# Binding a charged sheet: a nanobody against a DUF1827 protein

A sheet that mixes hydrophobic side chains with lysines and glutamates poses a chemical problem: a binder must cover the greasy patches without stranding the charges between them. The target here, a DUF1827 domain-containing protein from Ligilactobacillus, presents such a surface to a 115-residue nanobody. All structures and binding effects below are computed, not measured.

Target sequence: MIQRELIASPVHFIKVYTLGNSKVVYKKKHDFSEIVISNKIRPITQKEIDFVKTKLLADKAADATVTAQGNLVEINLEN

Starting nanobody: QLQLVESGGGLVQAGGSMRLSCAASRNFDILKIGWHRQAPGKQRELVAKILEGFIVYADSVKGRFTISRDNTKNTVYLQMNSLKVEDTAVYYCAAELYTTVDMYWGQGTQVTVSS

Here is the predicted structure of the unmutated complex.
Amino acid sequence: MIQRELIASPVHFIKVYTLGNSKVVYKKKHDFSEIVISNKIRPITQKEIDFVKTKLLADKAADATVTAQGNLVEINLEN
Amino acid sequence: QLQLVESGGGLVQAGGSMRLSCAASRNFDILKIGWHRQAPGKQRELVAKILEGFIVYADSVKGRFTISRDNTKNTVYLQMNSLKVEDTAVYYCAAELYTTVDMYWGQGTQVTVSS
């Protein structure tokens, strides 16, 4: 059995966006992506969730896990 | 470097109450802060957090636990009421900054609920 050593090249960033009245925090690390959508005055819409997933995660959007709680949405993608 | 120090754990009878505290070493711009727990033989799970100023609870603790934050003291609290044997676990304070990708974890505090 040959075990290949994984050479970690940490590709990571932190970006903050405004989408209408909503705030979007996007963090990418080599082993996960985390997106937080929040709005102080109203619930996050499904359109906003879908737009953010597609724009920021592109072809991996379908693999992401979405947890929505009214004014707060978390989107997580592992590996 | 952010350091988190938990306190307040111990032994309590079922139906009782306990308050945990988590003191942060600095006044950083925190994205999320809260509590996770790990029962013997189980995966670590979220209990409660404050994320972008919004509070999120695990379903198993809603209505019994209350998370709060005192920014003037860089401290977050977990008030646990109506405790059940199933709440027995090591409770960890955890935080994530806007400026970092890694979570910071405290040392953990044991909570034991006896019947």

Numbering is sequential along each chain, with no antibody scheme. Residues belong to the binder unless marked as the target's. Each variant is made from, and compared with, the best design so far.

## Charged contacts across the sheet

Q: E52 forms a salt bridge and Y98 a hydrogen bond with target K23, while V101 rests against target I14 and K29. Does E52W/Y98W/V101H gain or lose affinity?

A: Predicted affinity falls sharply, and no reliable pose emerges. Replacing both partners of target K23 with bulky rings may be responsible.

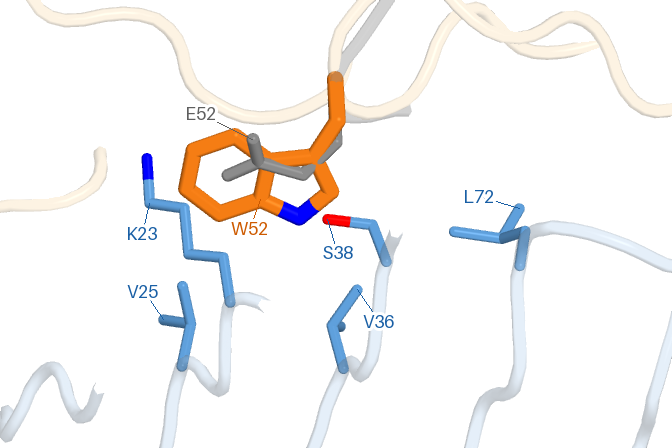
E52W overlaid on the earlier pose near target K23 and S38, with the old side chain gray, the new orange and target residues blue. The close-ups each come from a single predicted structure, whose polar contacts are dashed; the text follows the consensus of the predictions, so the two can differ.

Q: K32 pairs with target E34, the I55 backbone hydrogen-bonds to target Q69, and T99 grazes target I14. Might K32R/I55P/T99S bind more poorly?

A: No; it is predicted to bind better, and all three substitutions carry forward. P55 and S99 make only light contact, but R32 bridges target E34 and E74. Arginine's broad charged tip plausibly helps, though its effect is not isolated.

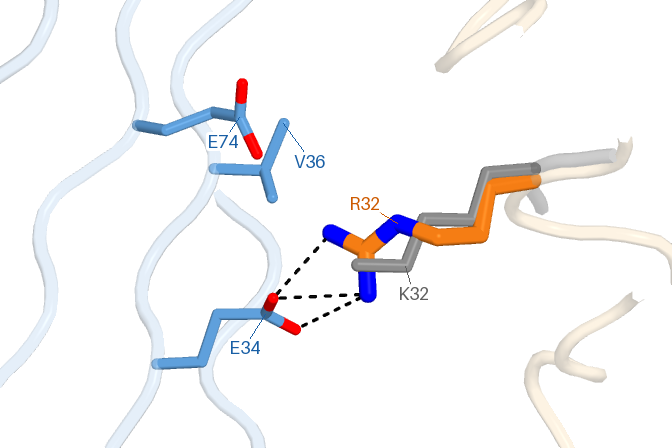
K32R beside target E34, V36 and E74.

## The hydrophobic centre and its borders

Q: R32 bridges those glutamates, L51 covers target V36, L72 and E74, and the T100 backbone bonds to target K27. True or false: R32Y/L51I/T100D weakens binding.

A: True, modelled binding weakens. Position 32 loses both salt bridges, I51 retains only target V36, and two backbone bonds to target K27 vanish, probably outweighing some new packing elsewhere.

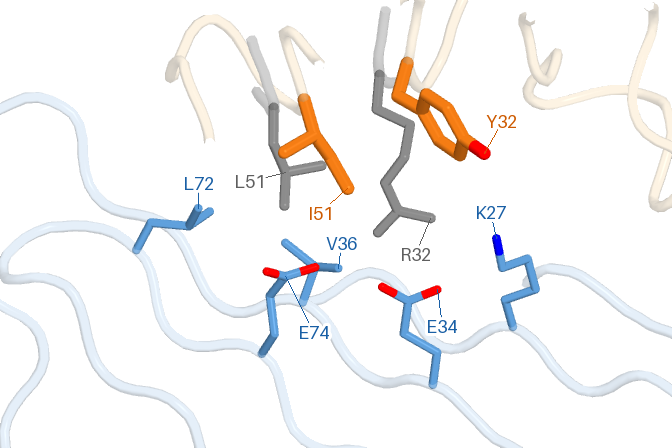
L51I and R32Y near target K27, E34 and V36.

Q: L31 lies against target V25 and K27, L51 against target V36, and F54 against target N71 and L72. Would L31Y/L51W/F54V disrupt binding?

A: Yes, severe disruption is predicted, with no dependable pose. Tryptophan may crowd the centre while valine covers less of the edge.

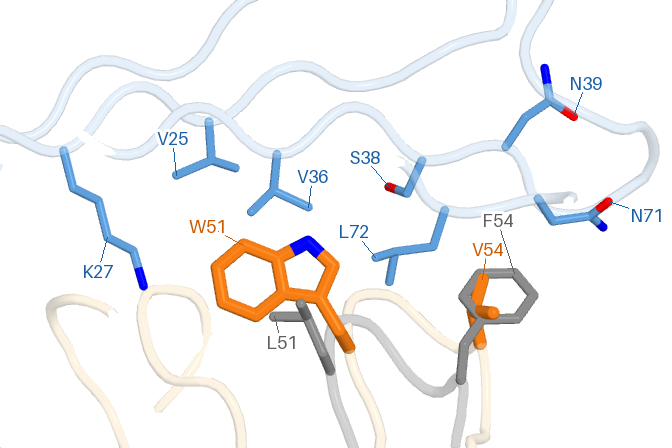
L51W and F54V near target V36, N71 and L72.

Q: E52 pairs with target K23, E96 with target K27 and K29, and the L97 backbone bonds to target K27. Does E52W/E96R/L97I raise or lower affinity?

A: Computed affinity drops steeply, and the pose is uncertain. Removing two acids and adding a positive charge beside lysines is probably costly.

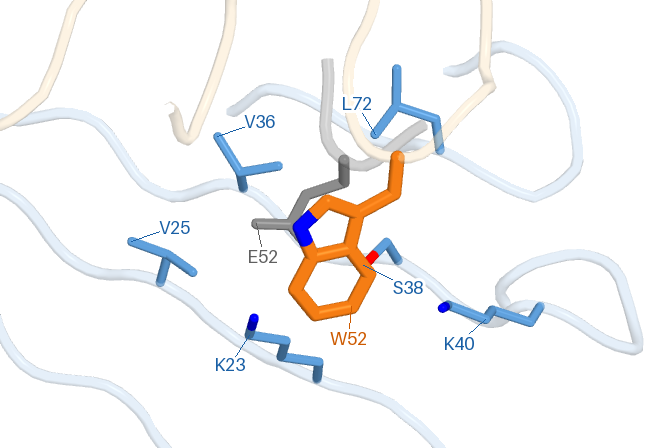
E52W superimposed on the earlier pose near target K23 and S38.

Q: L31 contacts target V25 and K27, E96 pairs with target K27 and K29, and S99 brushes target I14. Might L31F/E96D/S99T bind less well?

A: Yes, much poorer binding is expected, without a settled pose. Aspartate may be too short for both lysines, but the substitutions are not separated.

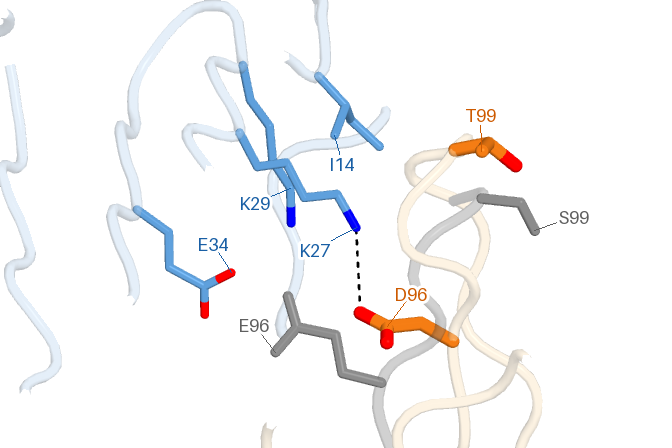
E96D and S99T near target I14, K27 and K29.

Q: L51 covers the centre, L97 bonds to target K27, and V101 nestles against target H12, I14 and K29. True or false: L51S/L97Y/V101E makes a weaker binder.

A: True, far weaker in prediction. S51 and Y97 scarcely reach the target, and E101 holds only target H12, adding a hydrogen bond there. Lost hydrophobic packing likely contributes.

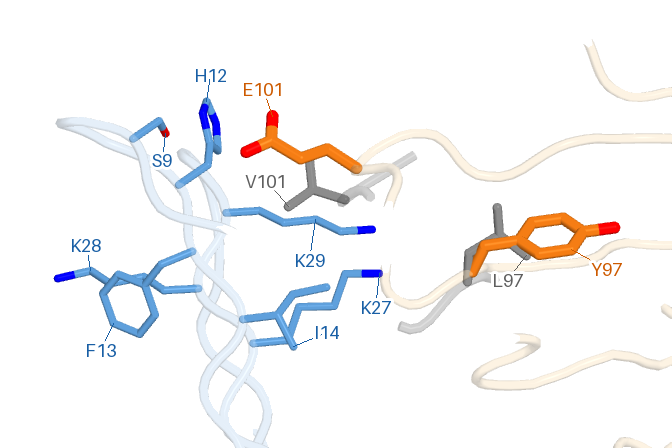
V101E and L97Y near target H12, I14 and K27.

Q: L51 sits on target V36, L72 and E74, and T100 bonds to target K27. Would L51Y/T100D disrupt binding?

A: Yes, predicted binding suffers greatly, and no clear pose forms. Tyrosine may fit the centre badly, although T100D could also contribute.

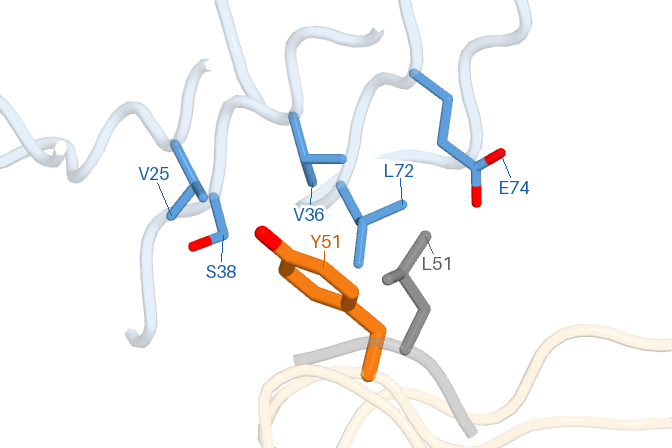
L51Y among target V36, L72 and E74.

## The loops around the target's lysines

Q: V56 skims target Q69, L72 and E74, while Y98 hydrogen-bonds to target K23 and covers target V25. Does V56H/Y98F gain or lose affinity?

A: It loses much of its predicted affinity and has no trustworthy pose. The missing tyrosine hydroxyl may matter, as may histidine's bulk.

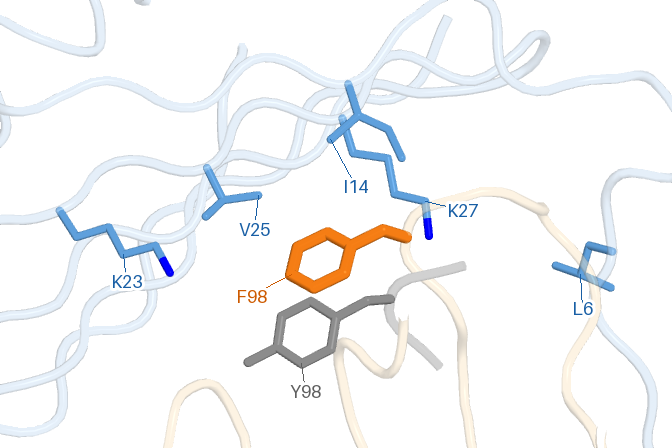
Y98F near target K23 and V25.

Q: L31 and T100 both contact target K27, and L51 covers the centre. Might L31P/L51I/T100S bind more poorly?

A: Yes, poorer binding is expected. I51 keeps the central contacts, but P31 has no steady partner, and positions 97 and 100 lose their backbone bonds to target K27. Loosening around that lysine is a likely cause.

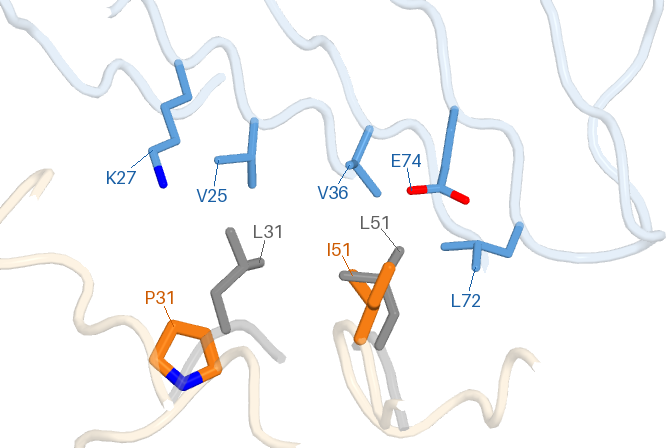
L51I and L31P near target V25, K27 and V36.

Q: K49 pairs with target E74, Y98 bonds to target K23, and V101 meets target H12, I14 and K29. True or false: K49I/Y98N/V101Y weakens binding.

A: True, by a large computed margin, with the pose unresolved. Disturbing three separate contact sites may be too much.

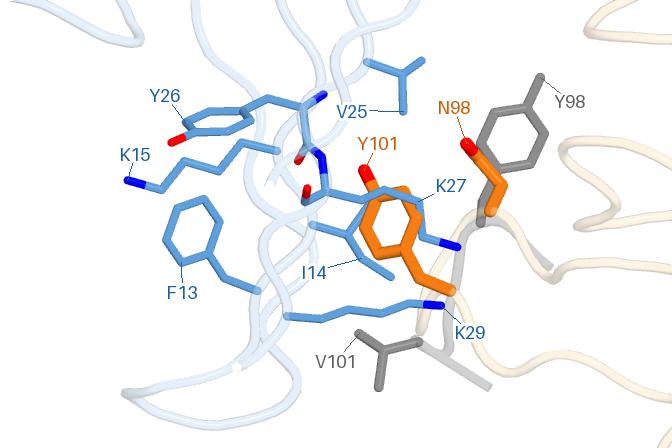
V101Y and Y98N overlaid on the earlier pose near target I14, V25 and K29.

Q: L31 leans on target V25 and K27, and S99 grazes target I14. Would L31I/S99D disrupt binding?

A: Yes, modelled binding declines. I31 shifts to target I14, D99 has no lasting contact, and both backbone bonds to target K27 disappear. Isoleucine's branching near the backbone may suit this spot poorly.

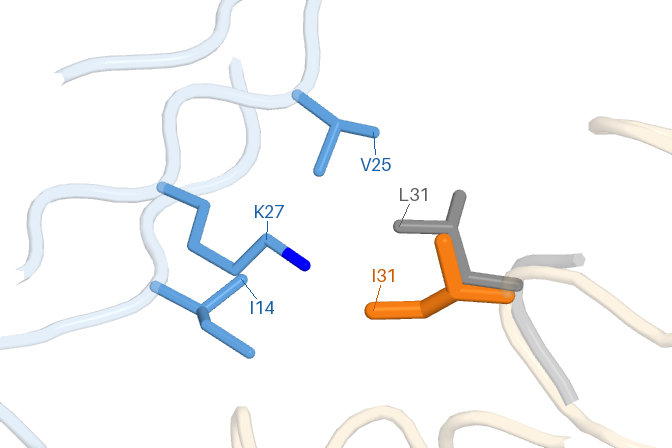
L31I near target I14, V25 and K27.

## The acidic patch and neighbouring strands

Q: R32 bridges target E34 and E74, F54 covers target N71 and L72, and V56 skims target Q69. Does R32K/F54S/V56N raise or lower affinity?

A: Predicted affinity is far lower, with no reliable pose. Since lysine forms a salt bridge in the starting design, suspicion falls more on F54S or V56N.

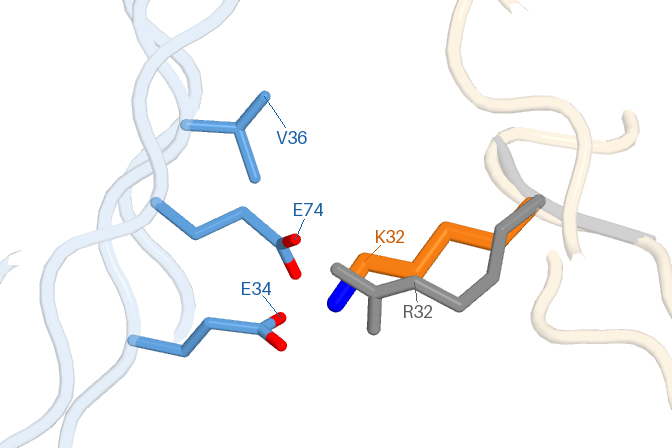
R32K placed on the earlier pose beside target E34 and E74.

Q: R32 engages both target glutamates, while S99 hardly meets target I14. Might R32Y/S99L bind less well?

A: Yes, far poorer binding is expected, and the pose is doubtful. Losing the charge probably hurts, but the earlier R32Y variant falls less, so leucine may add a penalty.

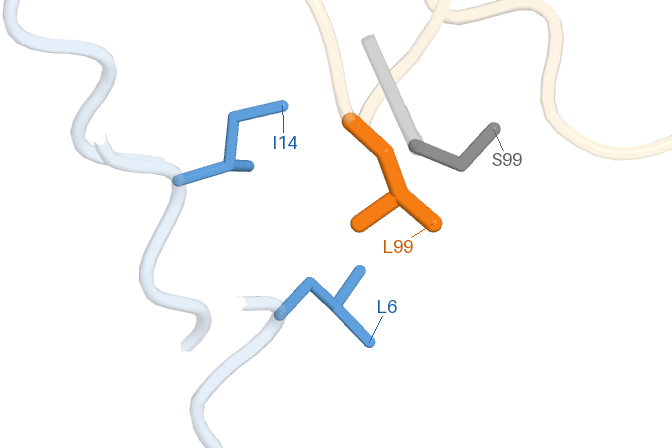
S99L overlaid on the earlier pose near target L6 and I14.

Q: R32 pairs with target E34 and E74, E52 with target K23, and L97 bonds to target K27. True or false: R32E/E52N/L97R makes a weaker binder.

A: True, it is predicted to be much weaker and lacks a clear pose. An acid facing glutamates and an arginine near lysines suggest repulsion.

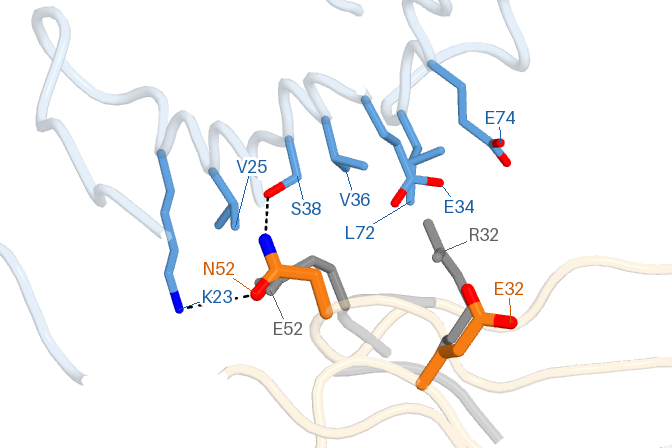
E52N and R32E near target K23, E34 and E74.

Q: E52 contacts target K23 and S38, V56 brushes target L72, and V101 meets target H12, I14 and K29. Would E52H/V56I/V101S disrupt binding?

A: Yes, computed binding deteriorates badly, leaving no dependable pose. Losing both an acid and a hydrophobic contact could explain it.

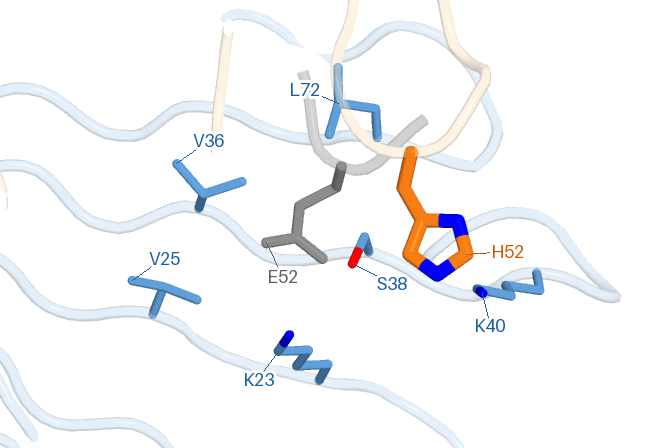
E52H set on the earlier pose near target K23 and S38.

Q: F28 has no steady target contact, and L31 rests on target V25 and K27. Does F28Y/L31F gain or lose affinity?

A: It gains greatly in predicted affinity, and both substitutions carry forward. F31 keeps leucine's contacts and adds target V36. P55 gains a backbone bond to target Q69, while V101 loses one to target K29.

The larger ring plausibly fills the hydrophobic patch better, though Y28, still without steady contact, could help indirectly. The earlier loss with L31F/E96D/S99T now points more toward E96D.

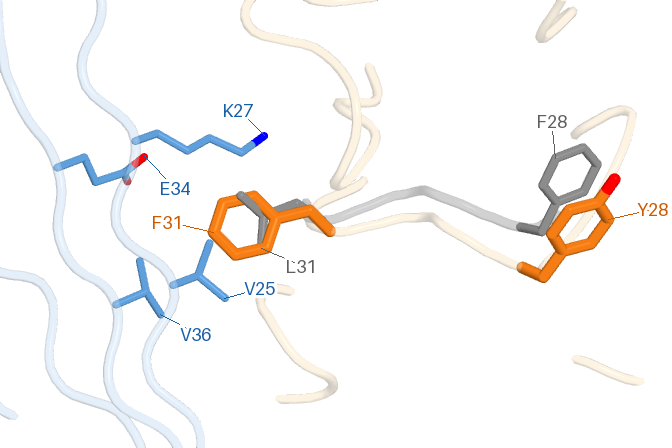
L31F and F28Y with target V25, K27 and V36.

Q: R32 now pairs only with target E34, E52 pairs with target K23, and S99 grazes target I7 and I14. Might R32Q/E52R/S99N bind more poorly?

A: Yes, poorer binding is expected. Both salt bridges go, as does Y98's hydrogen bond to target K23. R52 bonds to target S38 but places positive charge beside that lysine, probably a poor trade.

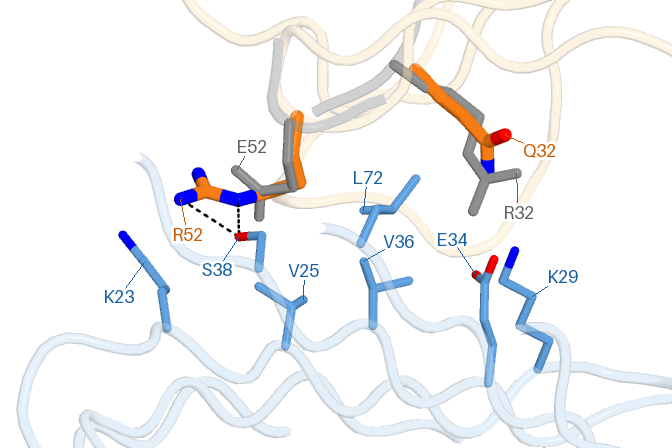
E52R and R32Q near target K23, E34 and S38.

Q: E52 meets target K23 and S38, and V101 lies against target H12, I14 and K29. True or false: E52F/V101Y weakens binding.

A: True, predicted binding is far weaker, with no settled pose. A salt bridge is forfeited, and the rings may be too bulky.

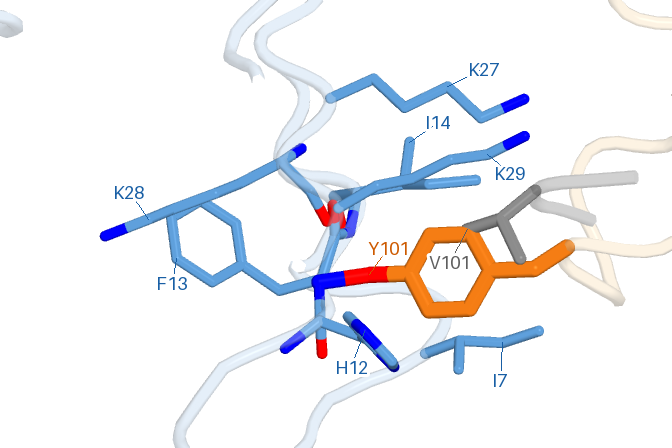
V101Y near target H12, I14 and K29.

## The whole interface

The best design overall carries F28Y/L31F/K32R/I55P/T99S and is predicted to bind far better than the start, with a confidently modelled interface.

Final nanobody: QLQLVESGGGLVQAGGSMRLSCAASRNYDIFRIGWHRQAPGKQRELVAKILEGFPVYADSVKGRFTISRDNTKNTVYLQMNSLKVEDTAVYYCAAELYSTVDMYWGQGTQVTVSS

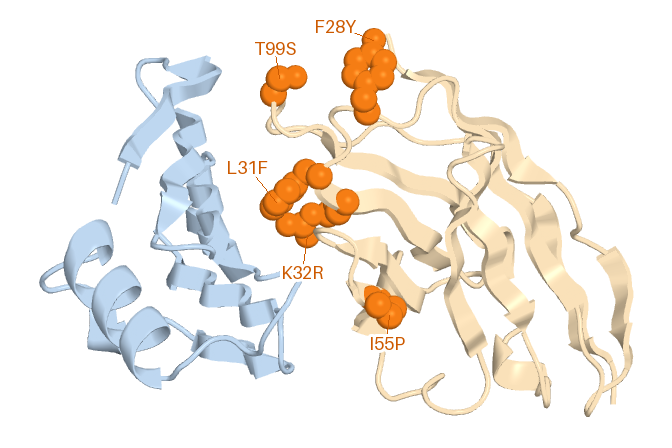
The final complex, with the target pale blue, the binder pale orange and side chains changed from the start as orange spheres.

The predictions favor a hydrophobic centre: phenylalanine at 31 over target V25, K27 and V36, leucine at 51 over target V36 and L72, and phenylalanine at 54 against target N71 and L72. A compact valine at 101 suits target H12, I14 and K29.

Around these, they favor complementary charges: R32 for target E34, K49 for target E74, E52 for target K23, and E96 for target K27 and K29. Tyrosine at 98 adds a hydrogen bond to target K23, while the backbone at 97 and 100 holds target K27, and at 55 target Q69.

Because every variant combines substitutions, these preferences are inferences. The predictions argue against removing or reversing the paired charges, putting aromatic rings at 51, 52 or 101, shrinking the hydrophobic side chains, and disturbing the backbone bonds to target K27.